# Substitutions in a minibinder against a Sphaerochaeta cupin protein

The target was a cupin domain-containing protein from Sphaerochaeta.

Target sequence: MNKLNYDDTTEITMAPGVSRRVLSHTPELMLVEVTFASGAIVPVHSHPHQQISYIKAGRFSFTNKGESEEAGPGDSLAFASNVEHGVSCLEDGVVLDCFTPAREDFL

Starting binder sequence: GITVIRLPVIEATLEEAMRFVRRELKAQPKDAELRTDYEYAPGSLTFILRRGNLTIRVKLRAKRKATLRRMVRRFYEFVIRLRKELEQ

Computed backbone of the complex, before any changes:
Amino acid sequence: MNKLNYDDTTEITMAPGVSRRVLSHTPELMLVEVTFASGAIVPVHSHPHQQISYIKAGRFSFTNKGESEEAGPGDSLAFASNVEHGVSCLEDGVVLDCFTPAREDFL
Amino acid sequence: GITVIRLPVIEATLEEAMRFVRRELKAQPKDAELRTDYEYAPGSLTFILRRGNLTIRVKLRAKRKATLRRMVRRFYEFVIRLRKELEQ
Repeated sequence: MNKLNYDDTTEITMAPGVSRRVLSHTPELMLVEVTFASGAIVPVHSHPHQQISYIKAGRFSFTNKGESEEAGPGDSLAFASNVEHGVSCLEDGVVLDCFTPAREDFL
Repeated sequence: GITVIRLPVIEATLEEAMRFVRRELKAQPKDAELRTDYEYAPGSLTFILRRGNLTIRVKLRAKRKATLRRMVRRFYEFVIRLRKELEQ
């Protein structure tokens, strides 16, 4: 068991009003906390890593394949490899992203 | 392979940039898929738009974080609308 203390994580700005913290990870799995201010955007992008996004707090609009879905606390979304997605924050919030394999570009 | 087209640096309003992007991407083959990405650096965010053999990079800059955030949101919304327009 390898516990990571939250206070030892590093906050990195990834877009205006959006920051991430890499939490526990192995080569095959990575958990990331993403914190959004209301009105902030992660523009549409893609990556080879599969992703699950879990809404811990706030309200968001996720765009995938030209469609948009609102999501709030307790909701989750899954994105297959290389699927384009974008995120618009509607109310200050936190999203937990799980990736497989780990996002080495975050390390 | 991938062809990268770098446009000359031109001072433009956000509206002028949107008009340019719409025109250039609509001129690409009808069945070409629009793919997008972005790059962030302090004070700027660049949208990267690819369709057919064309790559357009739109760098948004502002001194104030709130101003940059609003510009990014407006351009993001524009890209979503443009994608729907191109897929008809």

All structures, and all gains or losses in binding, were computed rather than measured.

## Strands 2 and 3 and the adjoining helix

In the variant changing binder tyrosine 38 to phenylalanine and valine 72 to isoleucine, predicted recognition of the target improved over the starting design. On strand 2, Phe38 kept the tyrosine's contacts with target Val42, Pro43 and His45, suggesting that the hydroxyl was dispensable. On helix 2, the larger Ile72 reached target Pro16 as well as Ile41, while binder Arg69 gained a hydrogen bond to the target's Ser38 backbone. Neither substitution could be credited alone. This variant became the reference, the design on which further substitutions were made.

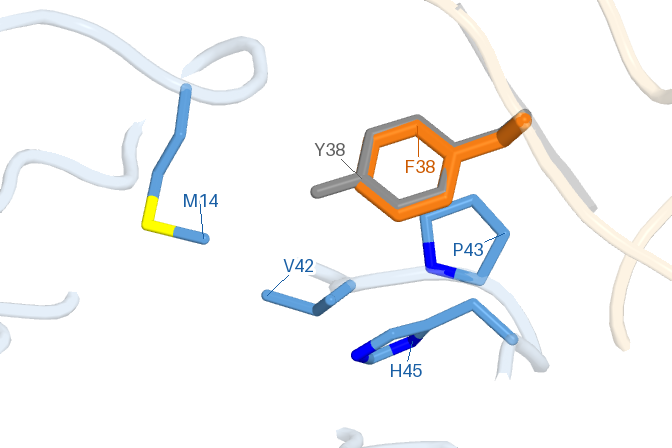
Tyrosine 38 to phenylalanine near target Val42, Pro43 and His45, with the old side chain gray, the new one orange and target residues blue. In every panel, a dashed line is a polar contact in that particular model; the text follows the consensus of the predictions, so the two can differ.

Adding phenylalanine 38 to leucine and lysine 84 to phenylalanine was expected to make binding far weaker. No reliable complex could be modelled. Either the loss of the ring at 38 or the removal of Lys84, which had hydrogen-bonded to the target's Gly66 backbone, may have been responsible.

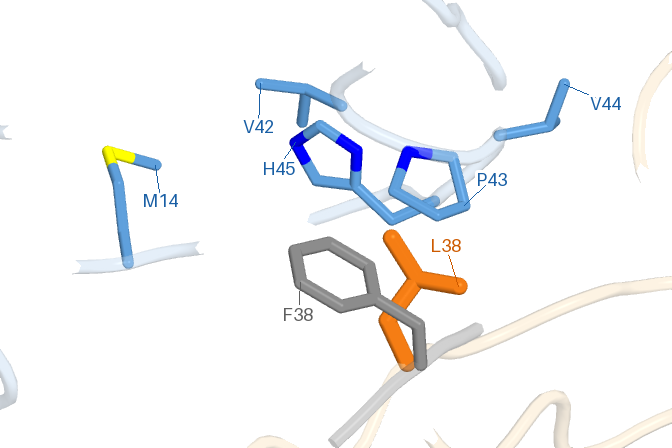
Phenylalanine 38 to leucine, overlaid on the reference pose near target Val42, Pro43 and His45.

Phenylalanine 47 to glutamine, on strand 3, had a neutral influence on predicted binding and was not retained. Glutamine lay against target Pro43 as phenylalanine had, so this contact apparently did not require a ring.

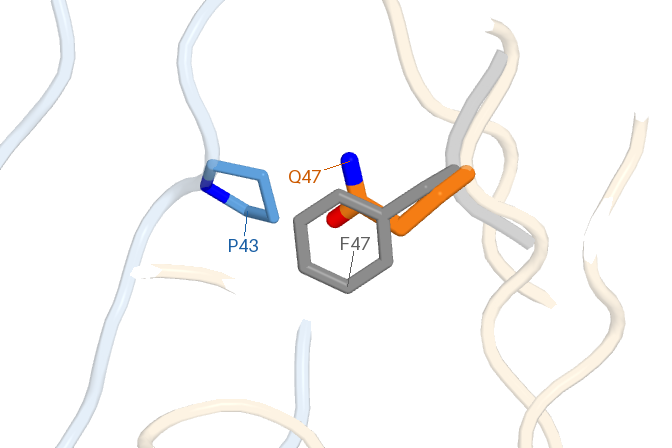
Phenylalanine 47 to glutamine beside target Pro43.

Against the reference, the variant combining arginine 69 to phenylalanine with tyrosine 76 to alanine lost heavily on predicted affinity. Binder Tyr76 had covered target Ile41, Pro43 and Gly86 and hydrogen-bonded to Thr63 and the Val87 backbone, whereas alanine reached only Ile41. Phe69 still met target Pro16 but lacked the bond to Ser38. Truncating the tyrosine seemed the likelier cause, although it was not isolated.

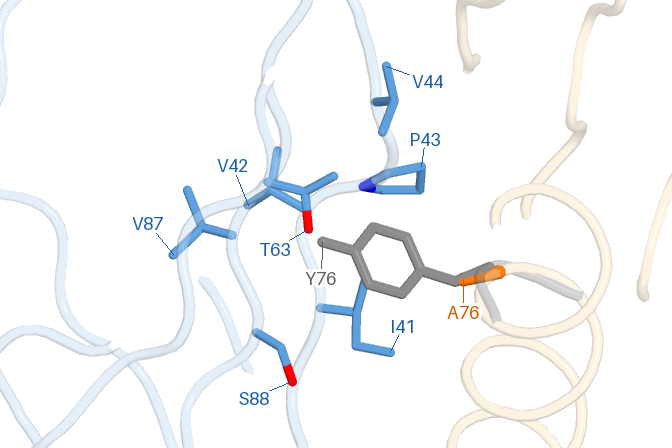
Tyrosine 76 to alanine among target Ile41, Pro43, Thr63 and Val87.

With aspartate 37 to isoleucine applied on strand 2, predicted binding was sharply reduced. The binder had no dependable placement on the target. Asp37 had only grazed target Val44 and His45, so its contacts did not explain the loss.

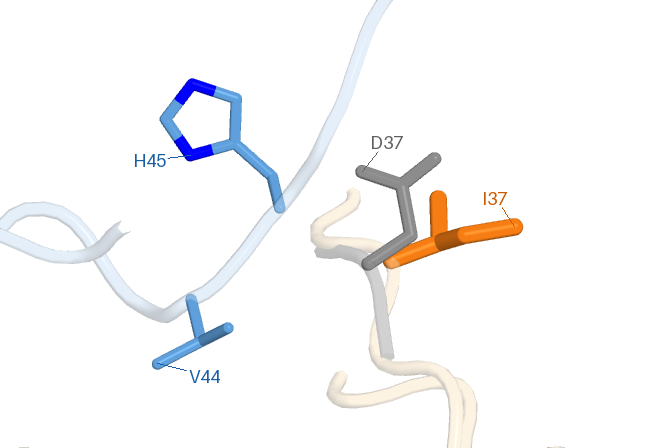
Aspartate 37 to isoleucine, overlaid on the reference pose near target Val44 and His45.

## Around the target's Pro16 loop

Isoleucine 72 to glutamate made modelled binding weaker. Isoleucine had rested against target Pro16 and Ile41, which glutamate scarcely reached. Binder Leu68 also lost contact with that proline, and Arg69 lost its bond to target Ser38. A carboxylate was probably ill suited to this nonpolar patch.

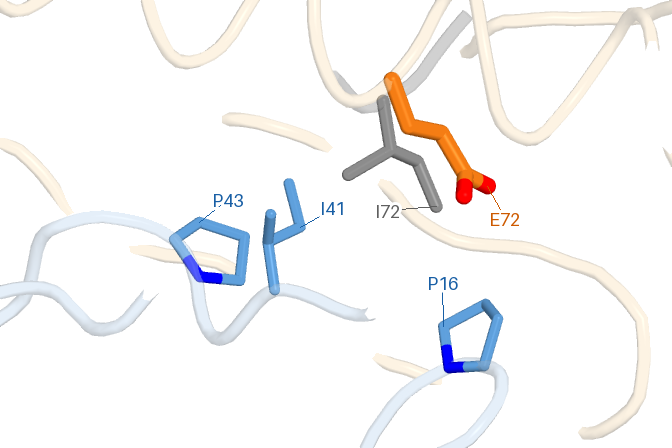
Isoleucine 72 to glutamate near target Pro16, Ile41 and Pro43.

In the lysine 65 to glutamate variant, computed recognition was better than in the reference. The lysine, on helix 2, had made no lasting target contact, whereas glutamate leaned against target Pro16, possibly through its methylene groups. No salt bridge appeared that would point to charge pairing. Glu65 was carried forward.

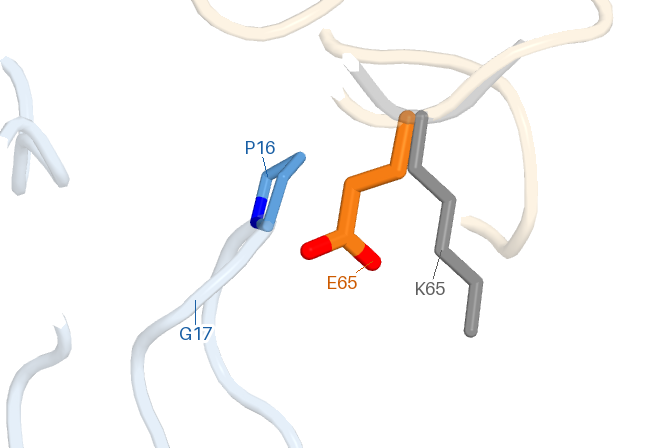
Lysine 65 to glutamate beside target Pro16 and Gly17.

Introducing arginine 35 to glutamate and tyrosine 40 to aspartate on strand 2 was predicted to weaken binding greatly. Arg35 had formed a salt bridge with target Glu84 and hydrogen bonds to Ser46 and the Asn82 backbone. Glutamate lost these and brought a like charge near Glu84. Binder Tyr40 had spanned target Thr13 through Pro16, while aspartate met only Met14 and Ala15. Both losses plausibly contributed.

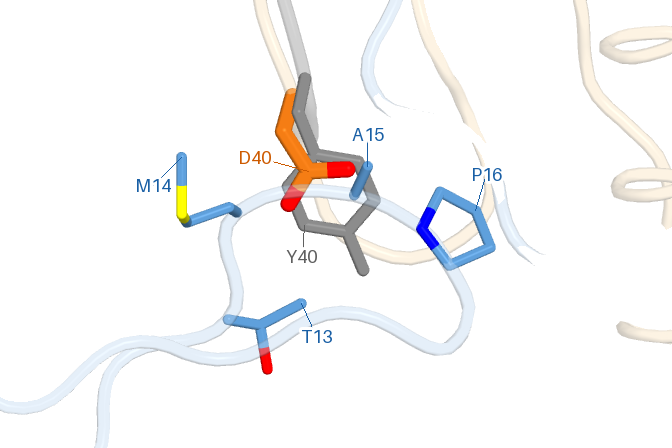
Tyrosine 40 to aspartate along target Thr13 through Pro16.

## Helix 1 and the contact face of strand 2

Alanine 12 to glycine, in binder helix 1, had essentially no influence on predicted binding. Neither residue made steady contact with the target, and the reference kept alanine.

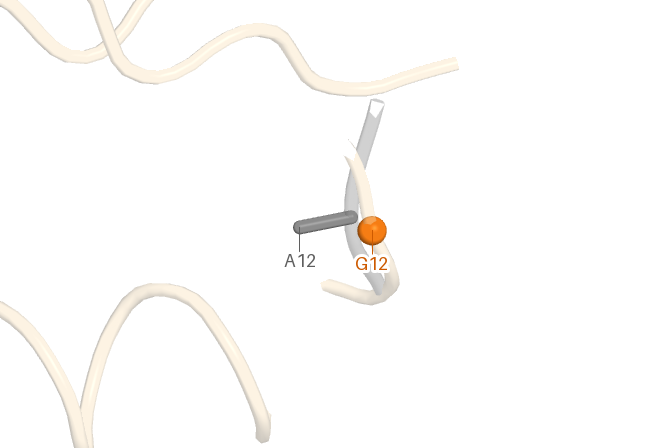
Alanine 12 to glycine, with no target residue close enough to be drawn.

The variant pairing phenylalanine 38 to leucine with tyrosine 40 to phenylalanine lost to the reference by a wide margin on computed affinity. It yielded no trustworthy complex. Leu38 had now given this result with different partners, which implicated the missing ring over target Val42, Pro43 and His45.

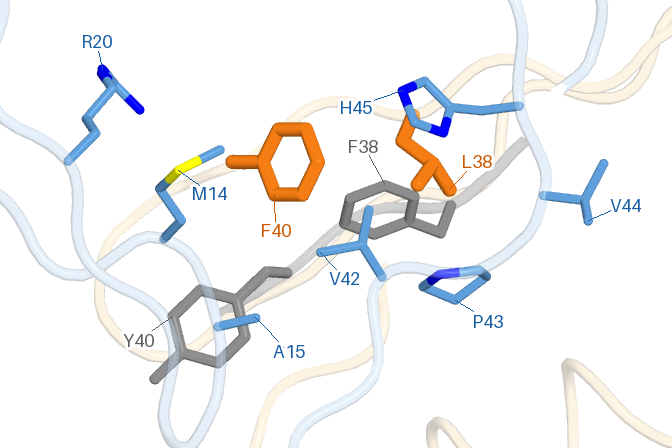
Phenylalanine 38 to leucine and tyrosine 40 to phenylalanine near target Met14, Ala15, Val42 and His45.

With aspartate 37 to threonine and phenylalanine 38 to valine applied, binding was expected to be greatly reduced. The bound arrangement was again uncertain. Valine was probably too short to replace the ring, but the earlier loss with another β-branched residue at 37 made threonine suspect too.

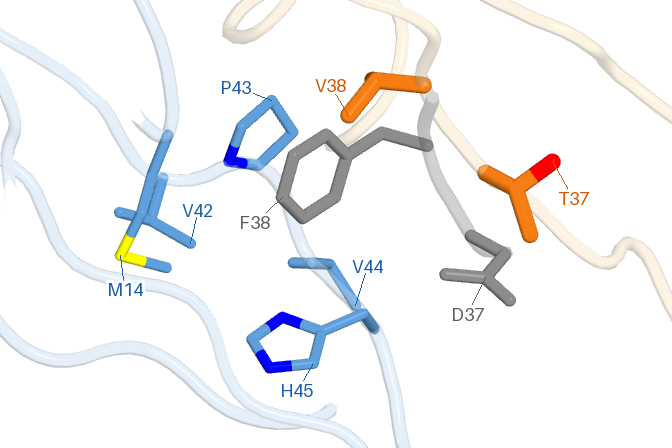
Aspartate 37 to threonine and phenylalanine 38 to valine near target Val42 through His45.

Threonine 36 to serine with tyrosine 40 to phenylalanine left predicted binding about the same, and neither was kept. Ser36 preserved the backbone hydrogen bond to target Glu84 and touched Val44, though it no longer bonded to that residue's backbone. Phe40 still spanned target Thr13 through Pro16. Its tolerance here further implicated Leu38 in the earlier pairing.

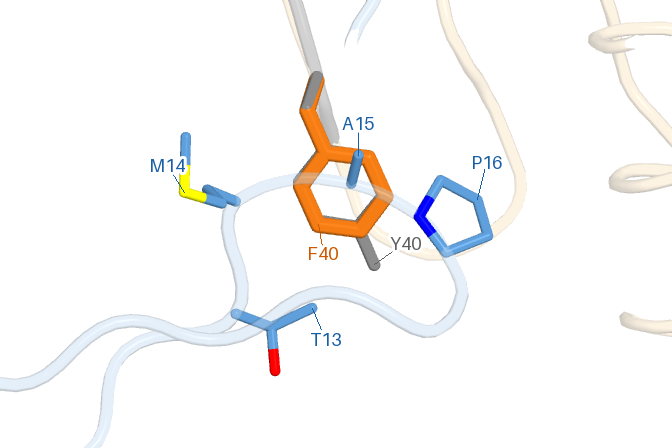
Tyrosine 40 to phenylalanine along target Thr13 through Pro16.

In the variant carrying leucine 34 to isoleucine and phenylalanine 38 to methionine, modelled recognition was poorer than in the reference. Binder loop residue 34 only brushed target Glu84 in either form. Met38 kept target Pro43 and His45 but lost Val42, suggesting that a flexible chain covered this surface less fully than a ring.

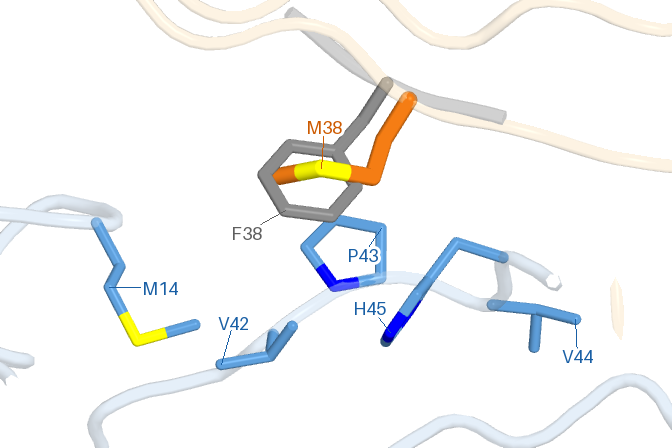
Phenylalanine 38 to methionine near target Val42, Pro43 and His45.

Changing phenylalanine 38 to tryptophan was expected to make binding weaker. Tryptophan retained the phenylalanine's contacts, and it also touched target Met14 and hydrogen-bonded to its backbone. The contacts therefore did not explain the decline, although the bulkier ring may have fitted less comfortably.

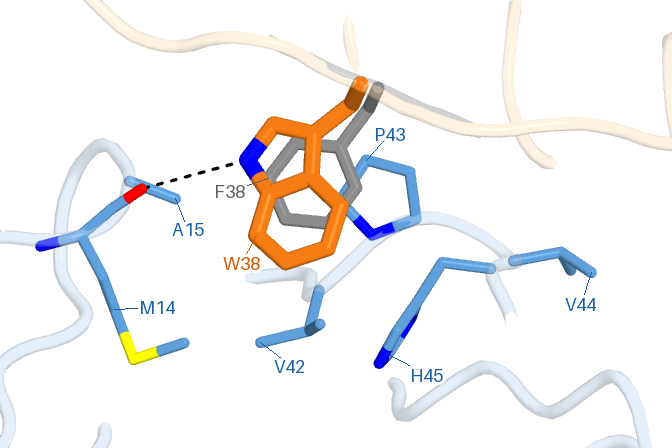
Phenylalanine 38 to tryptophan near target Met14, Val42, Pro43 and His45.

## The contact face of helix 2

Threonine 55 to valine together with arginine 69 to methionine favored binding in the prediction, and both entered the reference. Met69 kept the arginine's contacts with target Pro16 and Ala40 but gave up the bond to the Ser38 backbone. Position 55, on strand 4, had no persistent target contact before or after. The contacts did not account for the gain, which might reflect an uncharged chain on a nonpolar patch or a more stable binder strand.

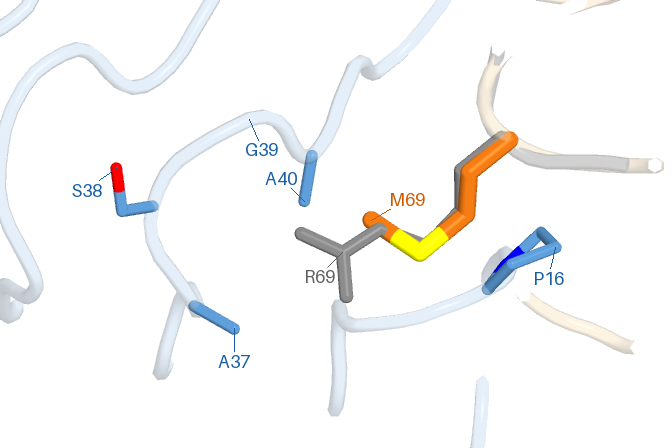
Arginine 69 to methionine near target Pro16, Ser38 and Ala40.

Against this reference, the tyrosine 76 to glutamine variant lost substantially on predicted affinity. Glutamine touched target Pro43 and Val44 but no longer covered Ile41 and Gly86 or bonded to Thr63 and Val87. The rigid ring apparently both supplied packing and positioned the hydroxyl, which a flexible amide could not reproduce.

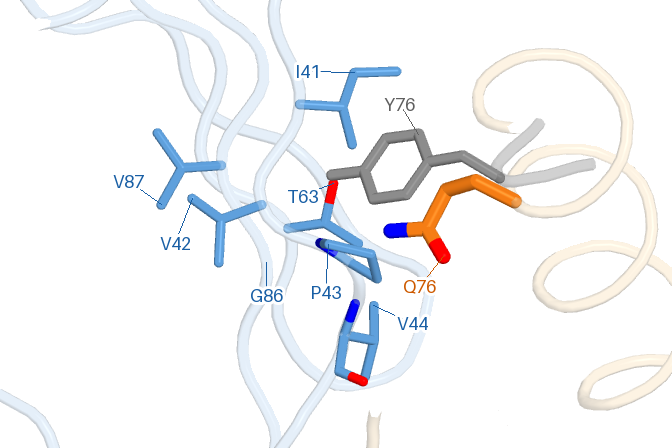
Tyrosine 76 to glutamine among target Ile41, Pro43, Thr63 and Val87.

With phenylalanine 38 to arginine and tyrosine 76 to lysine applied, computed binding fell steeply. No credible complex emerged. Both rings had lain against target Pro43, and charged replacements were probably costly to bury on this largely nonpolar surface.

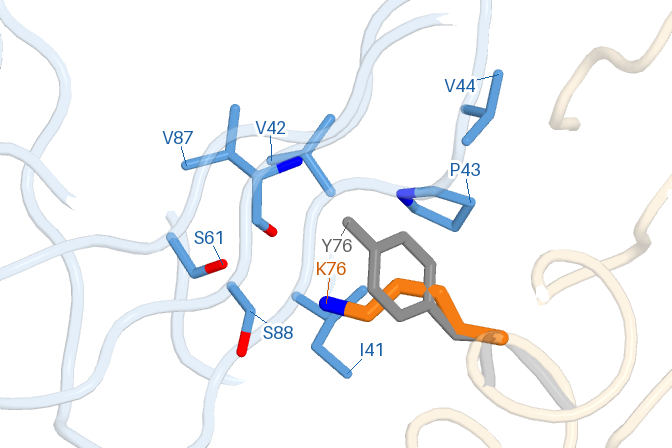
Tyrosine 76 to lysine, overlaid on the reference pose near target Ile41, Pro43 and Val87.

## The whole interface

The best design carried Phe38, Val55, Glu65, Met69 and Ile72. It was predicted to bind far better than the starting design, with a confidently modelled interface.

Final binder sequence: GITVIRLPVIEATLEEAMRFVRRELKAQPKDAELRTDFEYAPGSLTFILRRGNLVIRVKLRAKREATLMRMIRRFYEFVIRLRKELEQ

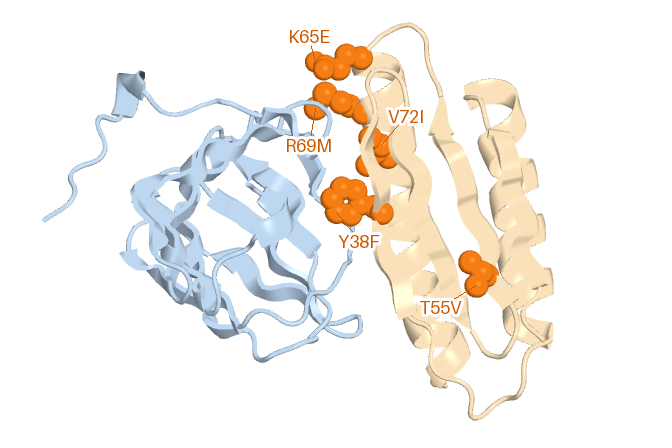
The final complex, with the target pale blue, the binder pale orange and side chains that differ from the start as orange spheres.

The predictions favored aromatic binder residues around target Pro43: phenylalanine at 38, and tyrosine at 76 with its hydrogen bonds to target Thr63 and Val87. Around target Pro16, they favored a binder with tyrosine or phenylalanine at 40, glutamate at 65 and isoleucine at 72, plus methionine at 69, tested only alongside Val55. They also supported keeping binder Asp37, and Arg35 opposite target Glu84. Binder positions 12, 36 and 47 tolerated the substitutions tried.

The predictions disfavored tryptophan at 38, isoleucine at 37, glutamate at 72 and loss of the tyrosine at 76. On the less direct evidence of paired substitutions, they also argued against nonaromatic residues at 38 and acidic residues at 35 and 40.